Engineer: The target is L-threonylcarbamoyladenylate synthase from the Parcubacteria group.

Target sequence: MEKTAVRILRHSGVGILPTDTIYGIVGSALSRKAVQRIYRLRRRNAKKPMIILVHGISDLEQFGVLLDKKIERKLREFWPGRTSIIFPCHAKKFSYLHRGTKTLAFRVPKPKKLRELLRVSGPLVAPSANREGMPPAKSIREARRYFGNKVDFYVDGGRIDRKPSSVLDFRGGKMKIIRK

Starting minibinder: DDDDGVIYAVTKDGDLIKVYPDPDNDDDDEDNKTYRYTVLGDPRSMILNKKTYLRLKKEWKEYEKENQ

Predicted complex (target, then binder):
Amino acid sequence: MEKTAVRILRHSGVGILPTDTIYGIVGSALSRKAVQRIYRLRRRNAKKPMIILVHGISDLEQFGVLLDKKIERKLREFWPGRTSIIFPCHAKKFSYLHRGTKTLAFRVPKPKKLRELLRVSGPLVAPSANREGMPPAKSIREARRYFGNKVDFYVDGGRIDRKPSSVLDFRGGKMKIIRK
Amino acid sequence: DDDDGVIYAVTKDGDLIKVYPDPDNDDDDEDNKTYRYTVLGDPRSMILNKKTYLRLKKEWKEYEKENQ
Repeated sequence: MEKTAVRILRHSGVGILPTDTIYGIVGSALSRKAVQRIYRLRRRNAKKPMIILVHGISDLEQFGVLLDKKIERKLREFWPGRTSIIFPCHAKKFSYLHRGTKTLAFRVPKPKKLRELLRVSGPLVAPSANREGMPPAKSIREARRYFGNKVDFYVDGGRIDRKPSSVLDFRGGKMKIIRK
Repeated sequence: DDDDGVIYAVTKDGDLIKVYPDPDNDDDDEDNKTYRYTVLGDPRSMILNKKTYLRLKKEWKEYEKENQ
């Protein structure tokens, strides 16, 4: 099942995927087409970046995040885990992701199966599966009320009744809490 | 080649799949149909929209023909 979802995602598809926090509406972070489609489907503020799930800390480097051993050690205090962390991202080629804010938020998720999916799919944008201002979907039944046949797939992971990830900001060289 | 819209196939990844019209979809519009996708040995399922189903169906037919 994950192999077919990954194939759809690698061809700029968009789907609903259970995570360790919430159901996400996901697409390849490396696909402008998929990212744009998710903004339309969510009716998301075009200036608000989406959280990016990655397989591991080293994946941040492809987005222009400079890592040293001190930073990596600090990130390992939170990752793998349920914390998203904000970094500077100034590259113009990533404007479709940072949306002018010059920042991106990343998370290395806790479940091993989800990290293995990410190793093969590459990085995924993964905002909550809902329309802007509405409650996050806790099941594919709820997600289908938002998105119907306008997404390519739904993976049924049962009911997920958890909070979204915590958000920290690392732009000043220290972790600052943005969302608990 | 559709027996009541049910497809059994082996994917190129070696998965034995069953794909059938989504019983939980009550939309009568042909363009809004969805399909349930299951893999032998996996208790979870996936729901596909029609566009994605048709693309994957073409891939399954092409793979089957190449390995006849």

All structures and binding changes here are computational predictions, not measurements.

What does isoleucine in place of the binder's Asp13 do?

Analyst: Predicted affinity decreases. Both side chains lie against the target's Lys3, but uncharged isoleucine cannot keep this loop's salt bridge to target Arg7, a possible cost. Binder Arg44 also leaves target Met1.

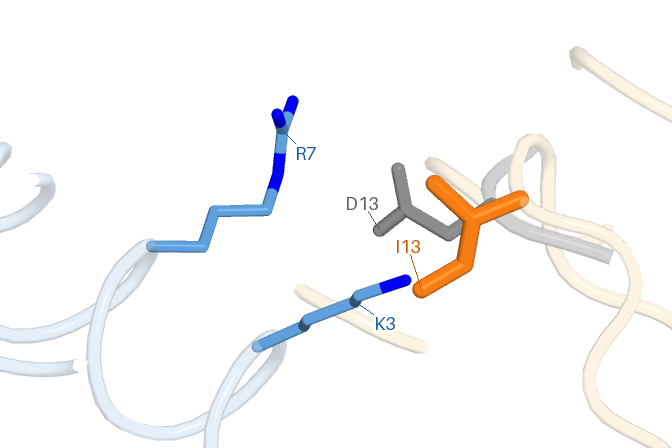
Isoleucine in place of Asp13 near Lys3 and Arg7, with the old side chain gray, the new one orange and target residues blue. Dashes in these pictures mark polar contacts in a single prediction; the text counts only contacts that most of the models share.

Engineer: And phenylalanine in place of Lys12, on the first strand?

Analyst: Predicted affinity is lower. A positive charge beside the target's Arg7 disappears, but the ring finds no steady partner. Neighboring Asp13 loses its salt bridge to Arg7, which may outweigh any relief from repulsion.

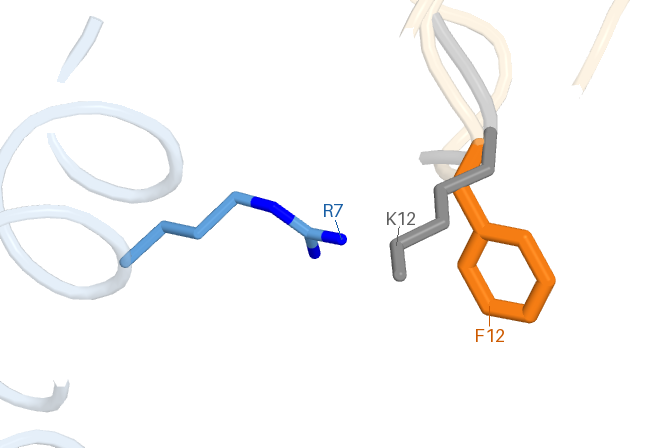
Phenylalanine in place of Lys12, with target Arg7.

Engineer: What about leucine in place of Tyr37, on the third strand?

Analyst: That is expected to enhance affinity, so this candidate becomes the parent sequence. Tyrosine packs against and hydrogen-bonds to the target's Thr4, while leucine only grazes Thr4 and Met1. The smaller side chain may let the binder settle differently: its Asp13 gains a backbone hydrogen bond to target Lys3, and its Leu56 moves from target Thr4 to Ile8.

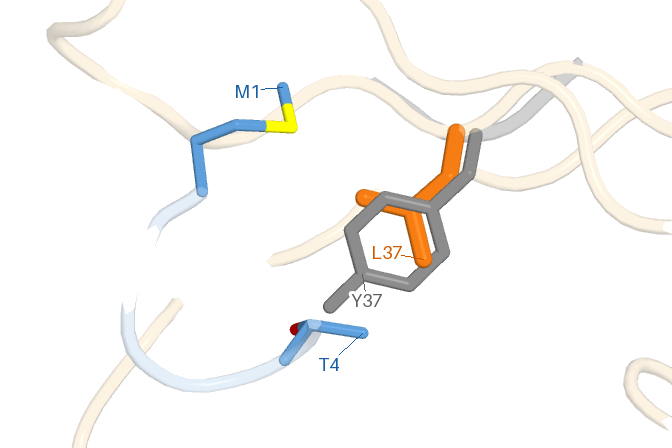
Leucine in place of Tyr37, with target Met1 and Thr4.

Engineer: Aspartate in place of Thr11?

Analyst: Predicted affinity decreases. Threonine on this first strand has no steady target contact, and aspartate merely brushes the target's Lys3. The cost may be indirect, as binder Asp13 switches its salt bridge from target Arg7 to Lys3 and loses its backbone hydrogen bond.

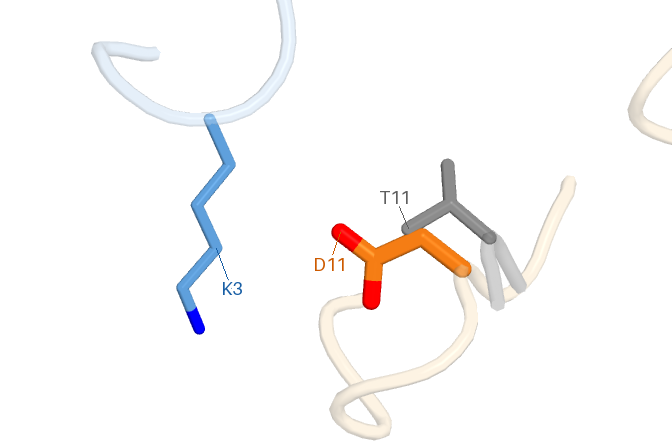
Aspartate in place of Thr11, with target Lys3.

Engineer: Suppose we put serine in place of Asp13, methionine in place of Asp15, asparagine in place of Asp31 and valine in place of Ile47.

Analyst: Predicted affinity is much lower. Positions 13 and 15 lose their salt bridges to the target's Arg7 and Lys3. On the fourth strand, the shorter valine still pairs with target Tyr154 but no longer reaches Ile140 or Arg144. These losses cannot be weighed separately.

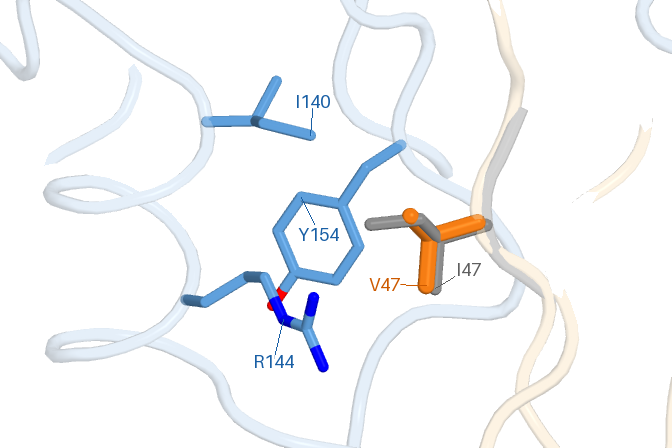
Valine in place of Ile47, with target Ile140, Arg144 and Tyr154.

Engineer: How about glutamine in place of Asn32, histidine in place of Arg36, tyrosine in place of Asn49 and tryptophan in place of Arg55?

Analyst: Together they are expected to reduce affinity sharply. Both new aromatic residues at 49 and 55 pack against the target, but position 49 loses its hydrogen bonds to the target backbone at Asn149, Val151 and Asp152, and position 32 loses its bond to Asn149. Added bulk seems a poor substitute for that polar network.

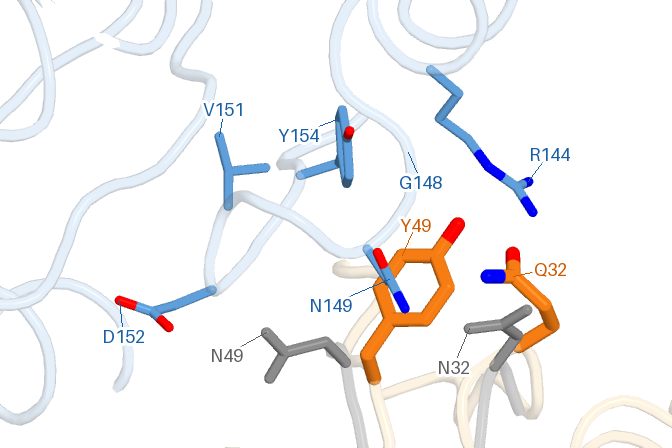
Tyrosine in place of Asn49 and glutamine in place of Asn32, with target residues including Asn149, Val151 and Asp152.

Engineer: And glycine in place of Asp13, leucine in place of Asp15, lysine in place of Ser45 and phenylalanine in place of Leu48?

Analyst: Predicted affinity decreases greatly. Lysine adds a salt bridge to the target's Asp156, and phenylalanine packs against its Thr4, Ile8 and Phe153. However, positions 13 and 15 let go of target Lys3 and Arg7 altogether, which may outweigh those gains.

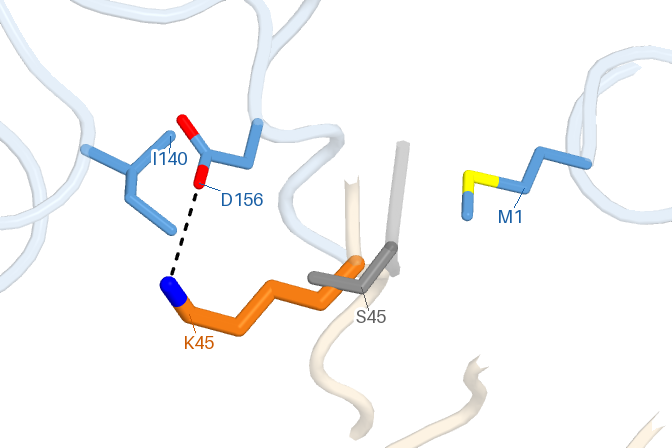
Lysine in place of Ser45, with target Met1, Ile140 and Asp156.

Engineer: What follows from asparagine in place of Asp1, tyrosine in place of Lys12, glutamate in place of Asp13 and glutamine in place of Arg44?

Analyst: Predicted affinity increases, and all four changes enter the parent sequence. Tyrosine and glutamine remove positive charges near the target's Arg7 and Lys113, respectively, and binder Asp42 gains a hydrogen bond to the backbone of target Met1. Reduced repulsion may help, even though positions 13 and 44 give up salt bridges to target Arg7 and Glu2. No single change can be credited.

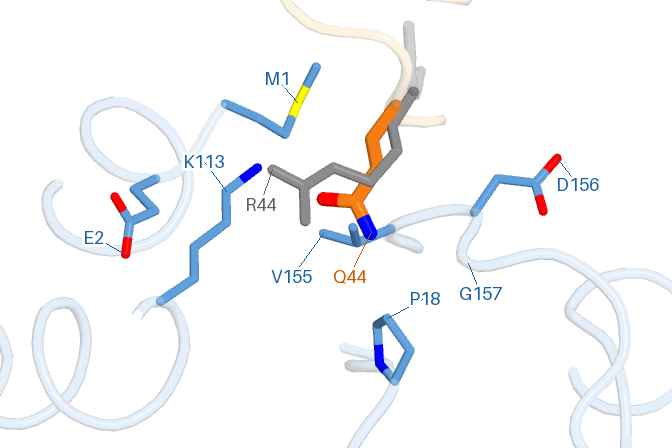
Glutamine in place of Arg44, with target residues including Met1, Glu2 and Lys113.

Engineer: Now serine in place of Glu13, leucine in place of Asp42, and phenylalanine in place of both Met46 and Leu48?

Analyst: Predicted affinity is far lower, and the model cannot place the binder reliably. In the parent, Met46 nestles against the target's Met1, Thr4, Ala5 and Phe153, while Asp42 pairs with its Lys113. Rigid rings might crowd the interface, but without a trustworthy structure that is conjecture.

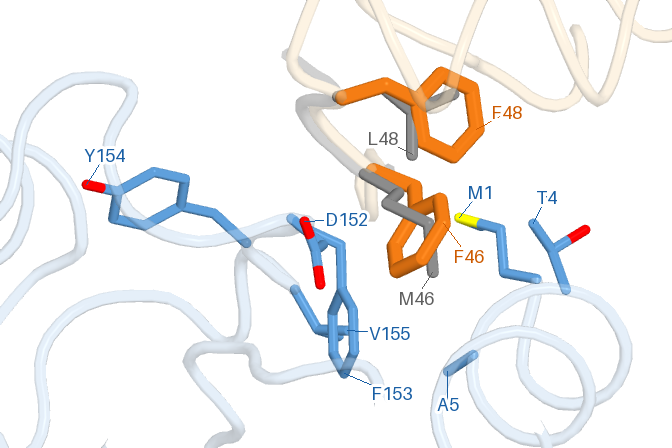
Phenylalanine in place of Met46 and Leu48, with target residues including Met1, Thr4, Ala5 and Phe153.

Engineer: Arginine in place of Tyr12, asparagine in place of Asp22, alanine in place of Asn32 and glutamine in place of Glu59?

Analyst: This set is expected to reduce affinity. Arginine puts positive charge back beside the target's Arg7, Glu59's salt bridge to Arg7 becomes a hydrogen bond, and Asp22's bridge to target Arg144 disappears. Poorer charge matching is plausible, although binder Glu13 gains a bridge to Arg7.

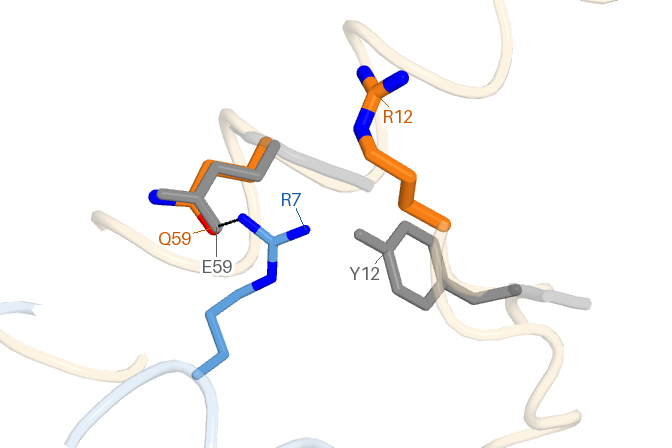
Glutamine in place of Glu59 and arginine in place of Tyr12, with target Arg7.

Engineer: What about aspartate in place of Glu13, arginine in place of Leu37, arginine in place of Gln44 and phenylalanine in place of Arg55?

Analyst: Predicted affinity decreases steeply. The binder shifts, and although phenylalanine reaches the target's His11, positions 37 and 39 come off target Met1, and salt bridges to target Lys3 and Arg144 break. Charged arginine at 37 may suit the nonpolar Met1 side chain poorly, but its effect is not isolated.

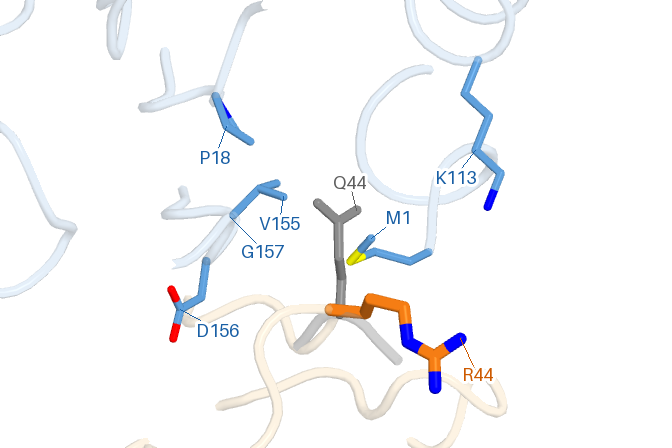
Arginine in place of Gln44, with target residues including Met1, Lys113 and Asp156.

Engineer: And just glutamine in place of Asn49?

Analyst: Predicted affinity is lower. The longer amide keeps its bonds to the target's Val151 and Asp152 but reaches the backbone of Gly148 instead of Asn149. Asparagine's shorter reach probably fits this loop better.

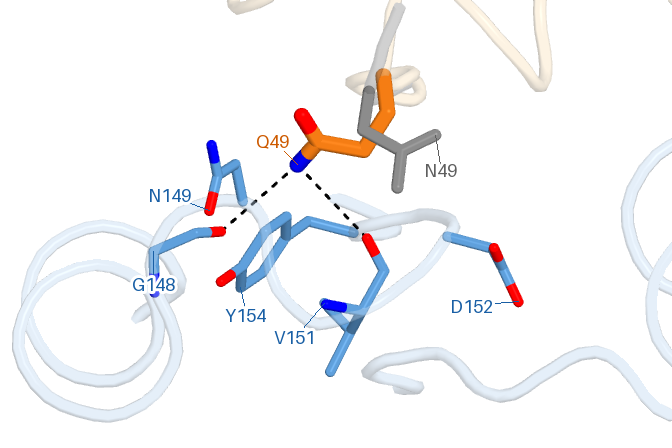
Glutamine in place of Asn49, with target Gly148, Asn149, Val151 and Asp152.

Engineer: Glutamine in place of Glu13, phenylalanine in place of Asp15, glutamate in place of Asp42 and isoleucine in place of Gln44?

Analyst: Predicted affinity decreases. Positions 15 and 42 pack against the target's Lys3 and Met1 but lose their salt bridges to Lys3 and Lys113, and position 13 loses its hydrogen bond. Packing apparently does not repay these polar losses.

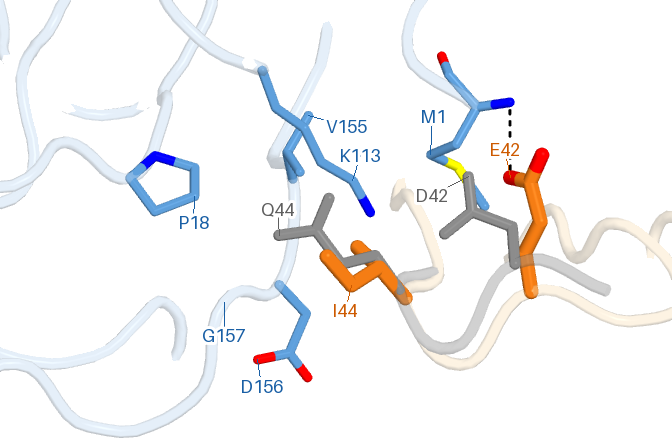
Isoleucine in place of Gln44 and glutamate in place of Asp42, with target residues including Met1 and Lys113.

Engineer: How about valine in place of both Ile7 and Ile17, arginine in place of Gln44 and lysine in place of Leu54?

Analyst: Predicted affinity is about the same, so the parent sequence stays. Only position 44 steadily touches the target. Arginine regains the salt bridge to target Glu2, but sits near Lys113, and binder Asp42 loses its bond to Met1. These effects may cancel.

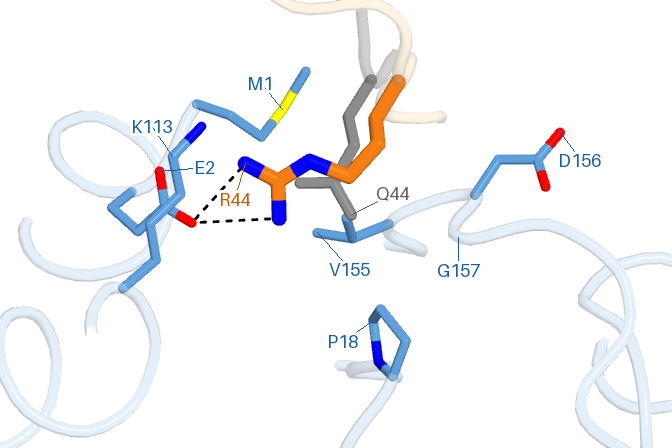
Arginine in place of Gln44, with target residues including Met1, Glu2 and Lys113.

Engineer: Glutamine in place of Ala9?

Analyst: Predicted affinity is essentially unchanged, and the change is not kept. Neither residue on this first strand makes steady contact with the target.

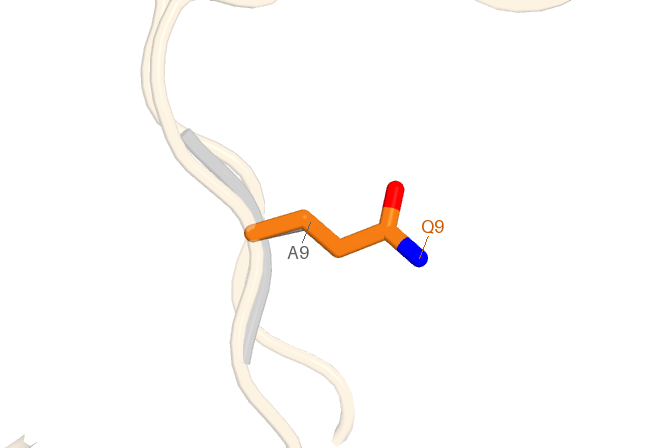
Glutamine in place of Ala9, with no target residue close enough to draw.

Engineer: Which candidate is best overall?

Analyst: The one combining Asn1, Tyr12, Glu13, Leu37 and Gln44. Its predicted affinity is far higher than the starting design's, and its interface is modelled with confidence.

Final sequence: NDDDGVIYAVTYEGDLIKVYPDPDNDDDDEDNKTYRLTVLGDPQSMILNKKTYLRLKKEWKEYEKENQ

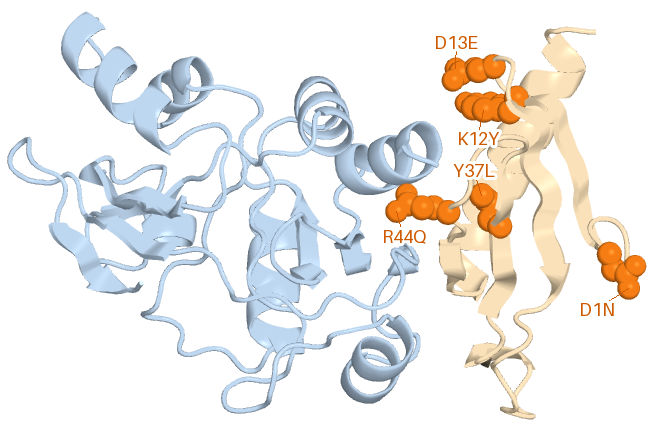
The final complex, with the target pale blue, the binder pale orange and changed side chains as orange spheres.

Engineer: What does this target want from a binder?

Analyst: The predictions favor backbone pairing from binder Ser45, Ile47 and Asn49 to the target's Asp156, Tyr154 and Asp152, with asparagine's short amide at 49 and further hydrogen bonds from Asn32 and Thr52. They favor nonpolar side chains at 37, 39 and 46 around target Met1, and at 56 against Ile8. Acidic binder residues at 15, 22, 42 and 59 match the target's Lys3, Arg144, Lys113 and Arg7, respectively, while Glu13 hydrogen-bonds to Lys3.

They disfavor lengthening Asn49 and, mostly on evidence from combined changes, placing positive charge beside target Arg7 or trading the acidic residues for extra packing.